Scientist: The target is the FKBP-type PPIase domain of trigger factor from Prochlorococcus marinus.

Target sequence: GDIAVVSFKGKYKDSGKEIDGGTSESMDLELEKNKMIPGFVEGIVKMKIGDTKTLNLKFPEDYSHEDSRGKEAIFEVNLKDLKEKELP

Starting minibinder: SETLREVLRRVLRRIRENPGDREVYREAHREAINFVRREGGGVRPHEVFFSFFGVDDVLRARSREEIRRILREESLSERFIELIVEAVDEIR

Predicted complex (target, then binder):
Amino acid sequence: GDIAVVSFKGKYKDSGKEIDGGTSESMDLELEKNKMIPGFVEGIVKMKIGDTKTLNLKFPEDYSHEDSRGKEAIFEVNLKDLKEKELP
Amino acid sequence: SETLREVLRRVLRRIRENPGDREVYREAHREAINFVRREGGGVRPHEVFFSFFGVDDVLRARSREEIRRILREESLSERFIELIVEAVDEIR
């Protein structure tokens, strides 16, 4: 599976407040994983290297992450690179 | 000075002792995020954020390998995964 190297900044839609820990200057994201935020990975797989996109997402009501539970969020994502996962 | 593993042990014990308590989860998450921002420790704030989506399953897991399996679904660094494994093992 491919790995996307992304930067992102997440904010709650209703307040505009930054999602605590929902920001990164660089994350190696395995595109076949990280399905806990519906639409996050799906939005990234459509991007080209160098693209910046705004993703409008909603956290499920049943997440244990209290501050995110049931909230709508806006993620500004930049795709910095694509890498092939190296298997052992 | 306190280590990230010691912080994780403390916050995870608090969650296990207060299952479903929304304020306890919020405070635990904030404490871990703030520690990582301040001290670094080779772990980034987004890793804490993503790990908390599986925290109840991690605390219910019956083996180190089960914990690893849960956390490896979140694209976390192996360093952070092992810190969580160690912290959970220590609170049992």

Colleague: Nothing here is measured; every structure and effect on binding is a model's prediction.

Scientist: What does F50E do to the binder?

Colleague: It is predicted to bind far worse. F50, on helix 3, rests against the target's M27 and I37, and with glutamate there the model cannot place the binder reliably. Burying a charge against these nonpolar side chains is probably too costly.

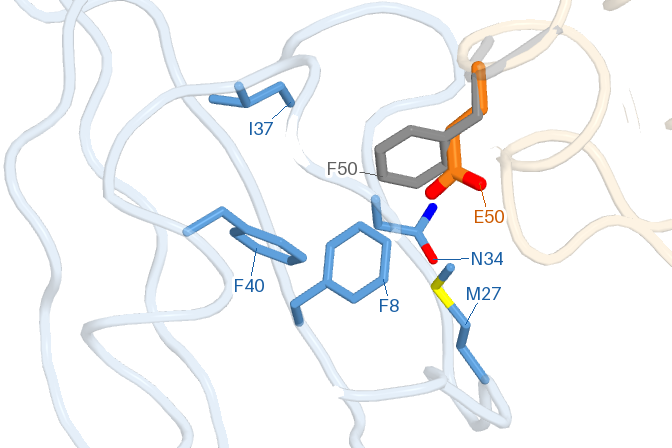
F50E laid onto the earlier pose, with the old side chain gray, the new one orange, and target residues including M27 and I37 blue. These views use one predicted model apiece and draw its polar contacts as dashes; the description keeps to bonds found in a majority of the models.

Scientist: How about Y25Q/E73D/E74L?

Colleague: That ranks about the same, so we keep the starting design. Q25 still meets the target's S64, and position 73 moves its backbone hydrogen bond from target N34 to M36. L74 only grazes M36, where glutamate lay against it. Gains and losses nearby may cancel.

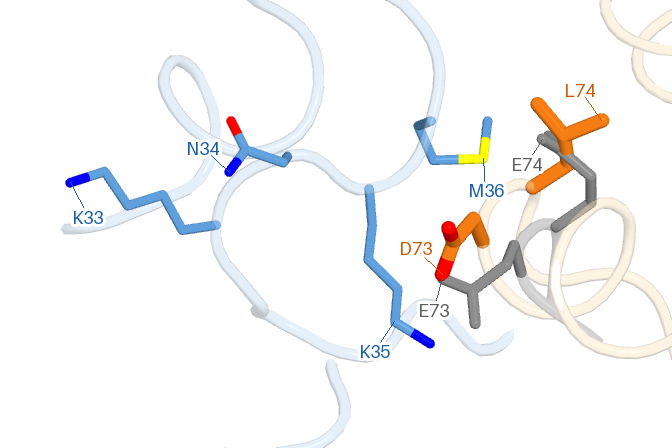
E73D/E74L beside target residues K33 through M36.

Scientist: And F53W, on helix 3?

Colleague: The variant is far less likely to bind, by the model. F53 nestles among the target's M36, I37, F59, Y63 and H65, and tryptophan leaves no dependable pose. The larger ring probably doesn't fit.

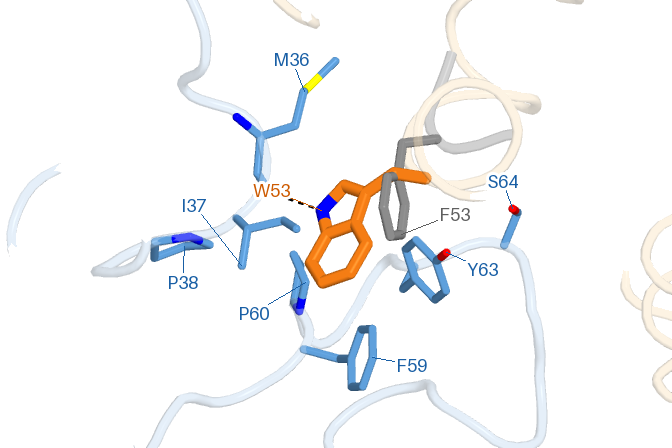
F53W among target residues including M36, I37, F59 and Y63.

Scientist: What happens with E73Q/E74W, where helix 4 runs into a loop?

Colleague: It is predicted to bind far better and becomes the working design. E74 touched only the target's M36, whereas W74 reaches I37 and Y63 too, plausibly covering a hydrophobic patch. Q73 moves its backbone bond from target N34 to M36. D73 did that with no net gain, which points toward tryptophan, though this step doesn't separate the edits.

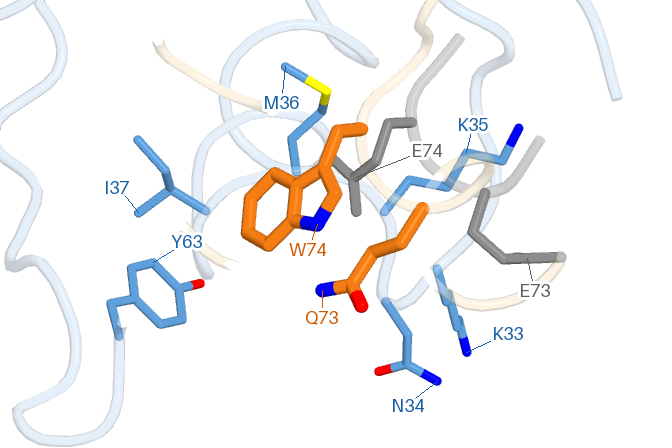
E73Q/E74W with target residues including N34, M36, I37 and Y63.

Scientist: What does F50V/W74F do from there?

Colleague: It ranks far worse. V50 keeps the target's M36 but loses F8 and I37, while F74 leaves the M36, I37 and Y63 patch for K35. Both smaller side chains seem to cover less nonpolar surface, and either could be responsible.

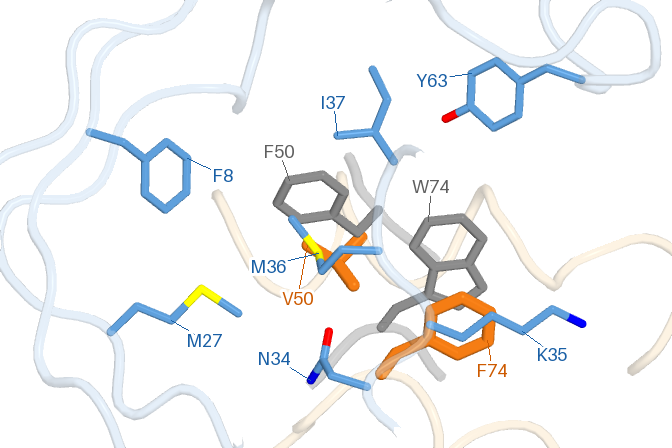
F50V/W74F with target residues including F8, K35, M36, I37 and Y63.

Scientist: And H46A, on helix 3?

Colleague: That is computed to be strongly unfavorable. H46 hydrogen-bonds to the target's S24 and lies against F8 and M27. Alanine only skims them, so the cost probably reflects both the missing bond and the empty space.

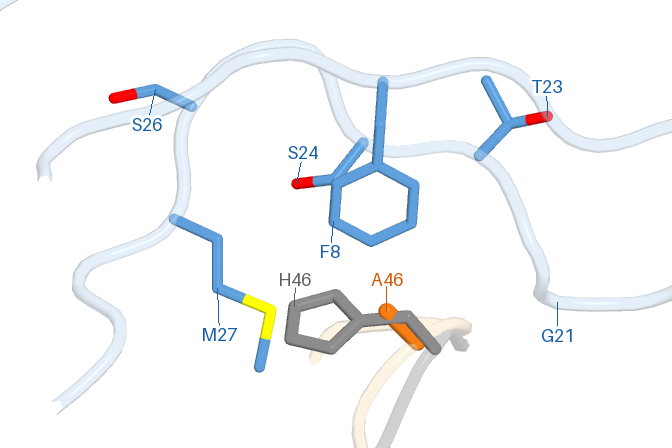
H46A near target residues including F8, S24 and M27.

Scientist: What about W74S?

Colleague: The model makes it far less likely to bind. Serine gives up the target's M36, I37 and Y63 and hardly reaches K33 and N34. The binder's Q73 is still present, so this step shows that the tryptophan itself matters to the prediction.

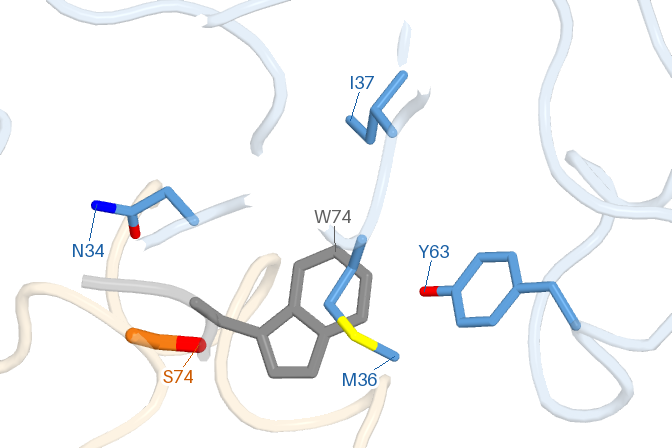
W74S with target residues N34, M36, I37 and Y63.

Scientist: How does R22H/R44K/F53L fare?

Colleague: It ranks better, and all three edits enter the working design. H22 replaces a salt bridge to the target's E66 with a hydrogen bond and removes a positive charge near target R69. K44 bonds to the backbone of target S26, which arginine only brushed. L53 retains the target's I37, F59, Y63 and H65, so that pocket apparently needs no aromatic ring. No single edit can take the credit.

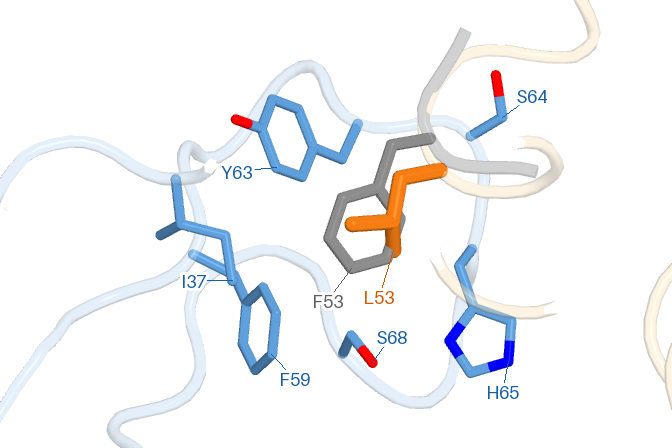
F53L among target residues including I37, F59, Y63 and H65.

Scientist: What comes of H22R/H29F/Q73E?

Colleague: Predicted binding is essentially unchanged, and the working design stays. R22 regains the salt bridge to target E66, along with the like charge near R69. F29 loses a hydrogen bond to target H65 but adds contact with D20, and E73 bonds to the backbone of target K35 instead of M36. Opposing effects could be hidden here.

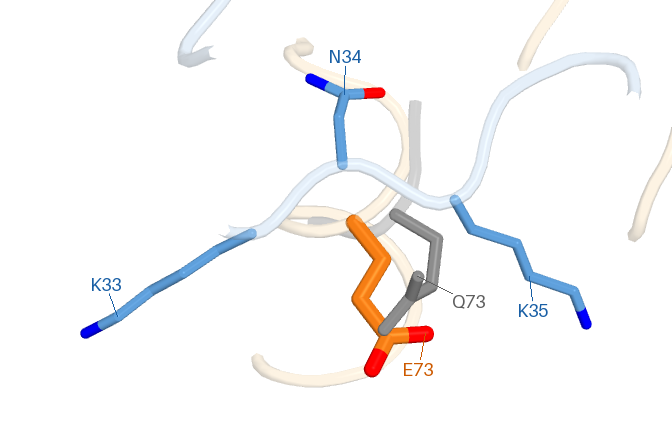
Q73E beside target residues K33, N34 and K35.

Scientist: And V55H, on helix 3?

Colleague: It is predicted to bind worse. Histidine leans on the target's S64, but the backbone bond that V55 made to that serine disappears, as does a bond from the binder's D56. The bulkier side chain may disturb this polar network.

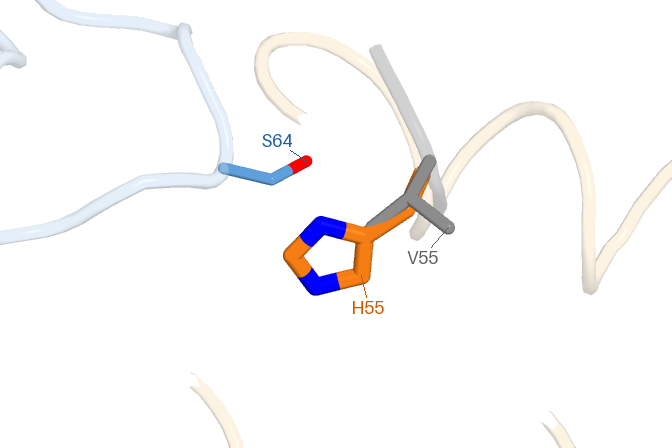
V55H beside the target's S64.

Scientist: What does R37Y do on helix 2?

Colleague: The edit is computed to be unfavorable. R37 forms a salt bridge with the target's D20, while tyrosine bonds to the backbone of G21. A neutral hydrogen bond seems a poor substitute for that charge pair.

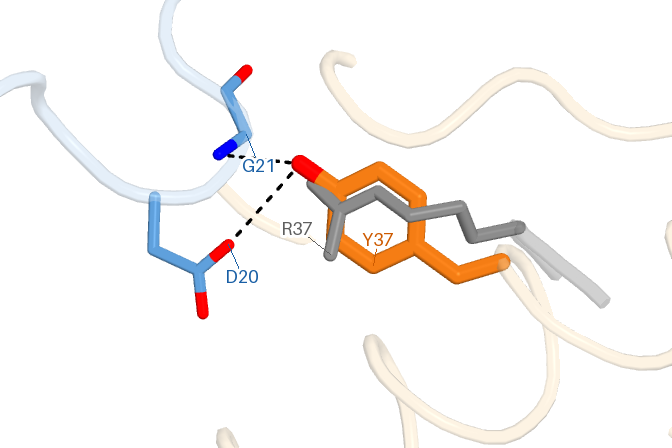
R37Y with target residues D20 and G21.

Scientist: How about H22Y/F49Y/L53F?

Colleague: It ranks far worse, with no trustworthy pose. H22's bond to target E66 and L53's pocket are both at stake, and F49 sits against the target's I19, G21, G22 and F59, where an added hydroxyl might not fit. Earlier designs accommodated F53, making the tyrosines more suspect, but the cause is unresolved.

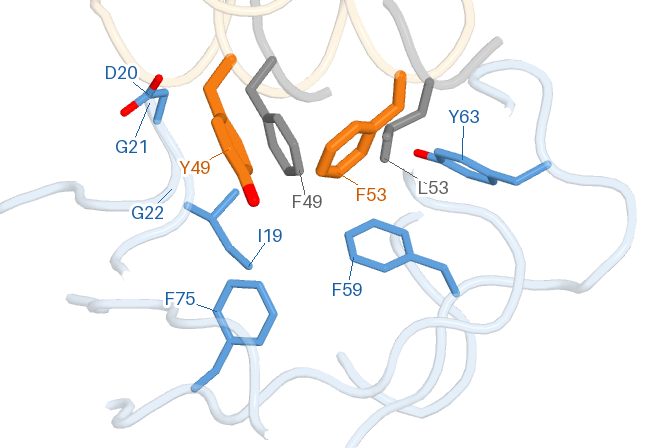
F49Y/L53F with target residues including I19, G21, G22, F59 and Y63.

Scientist: And H29L, on helix 2?

Colleague: It is computed to be roughly neutral and isn't kept. Leucine stays against the target's H65 without histidine's hydrogen bond, suggesting that bond is dispensable.

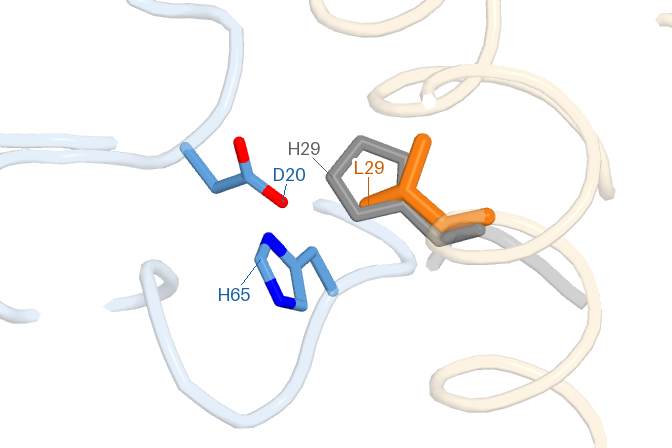
H29L with target residues D20 and H65.

Scientist: What happens with H22F/D56G?

Colleague: The design is far less likely to bind, by the model. F22 leaves the target's E66 for K71, and G56 loses aspartate's hydrogen bonds to target S64. The pose shifts, and the binder's R26 loses its salt bridge to target D67. Either edit could remove a polar anchor, and glycine may also loosen helix 3.

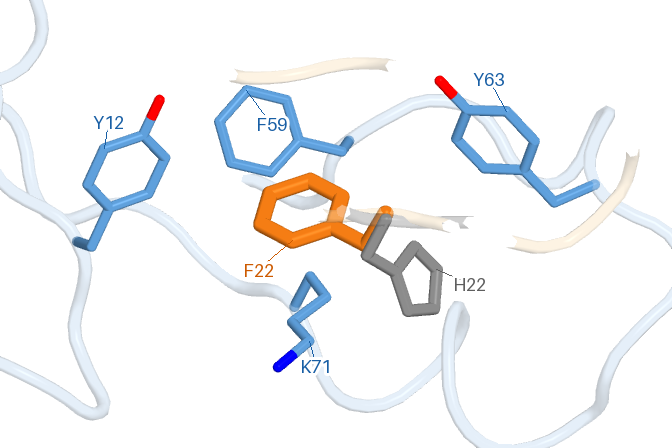
H22F, with the old binder laid onto the new pose, near target residues Y12, F59, Y63 and K71.

Scientist: What about H29F alone?

Colleague: It is predicted to bind better and joins the working design. The ring gives up the hydrogen bond but lies against both D20 and H65 of the target, and the binder's F49 regains contact with H65. Leucine brought no gain, so a broad nonpolar ring seems to suit this spot. The accompanying H22R/Q73E presumably masked the benefit earlier.

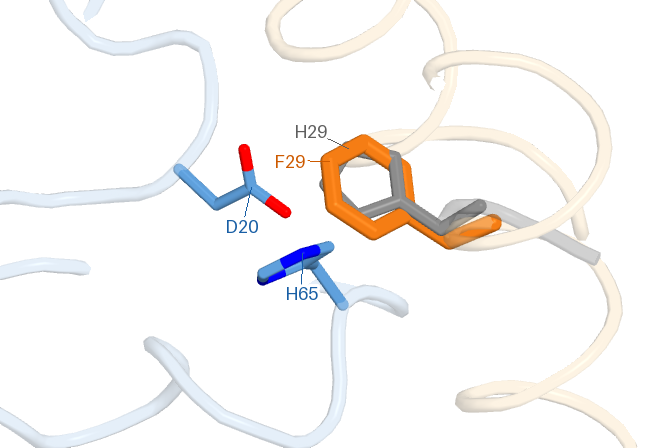
H29F with target residues D20 and H65.

Scientist: And D56E/R72A?

Colleague: The pair ranks about the same and isn't carried forward. E56 still touches the target's S64 and keeps the backbone bond to it, while A72 keeps the one to target N34. Those bonds use the binder's main chain, which may explain the tolerance.

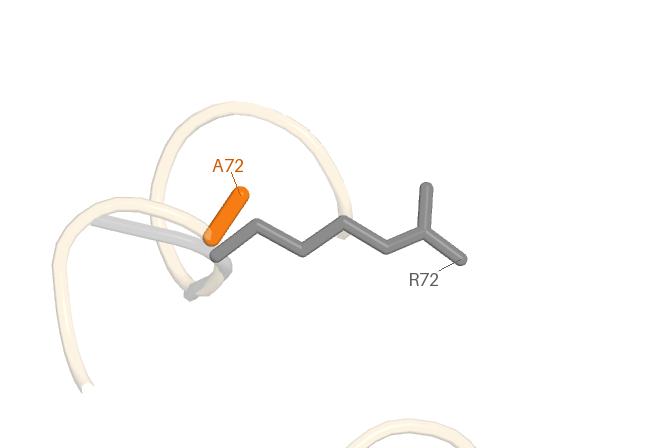
R72A, with no target residue close enough to be drawn.

Scientist: Which design is best overall?

Colleague: The one carrying R22H/H29F/R44K/F53L/E73Q/E74W. It ranks far better than the start, and its interface is predicted with confidence.

Final sequence: SETLREVLRRVLRRIRENPGDHEVYREAFREAINFVRREGGGVKPHEVFFSFLGVDDVLRARSREEIRRILRQWSLSERFIELIVEAVDEIR

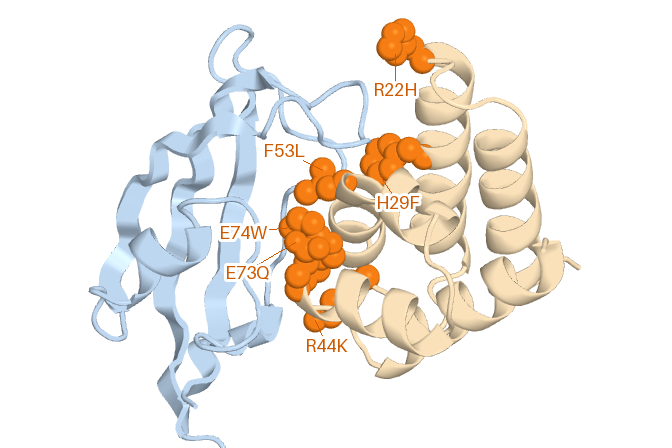
The whole final complex, with the target pale blue, the binder pale orange, and side chains that differ from the start as orange spheres.

Scientist: So what does this target want from a binder?

Colleague: The predictions favor a closely fitted hydrophobic center. The binder's F49 lies on target I19 and F59, its F50 on F8, M36 and I37, and its L53 among I37, F59, Y63 and H65. A large ring at binder position 74 covers the target's M36, I37 and Y63, and phenylalanine at 29 covers D20 and H65.

Around that center, they favor polar partners: binder H46 for target S24, R37 for D20, R26 for D67, H22 for E66, and the backbone around 56 for S64. They argue against glutamate at binder position 50, tryptophan at 53, small side chains at 46 or 74, histidine at 55, and trading the charge at 37 for tyrosine.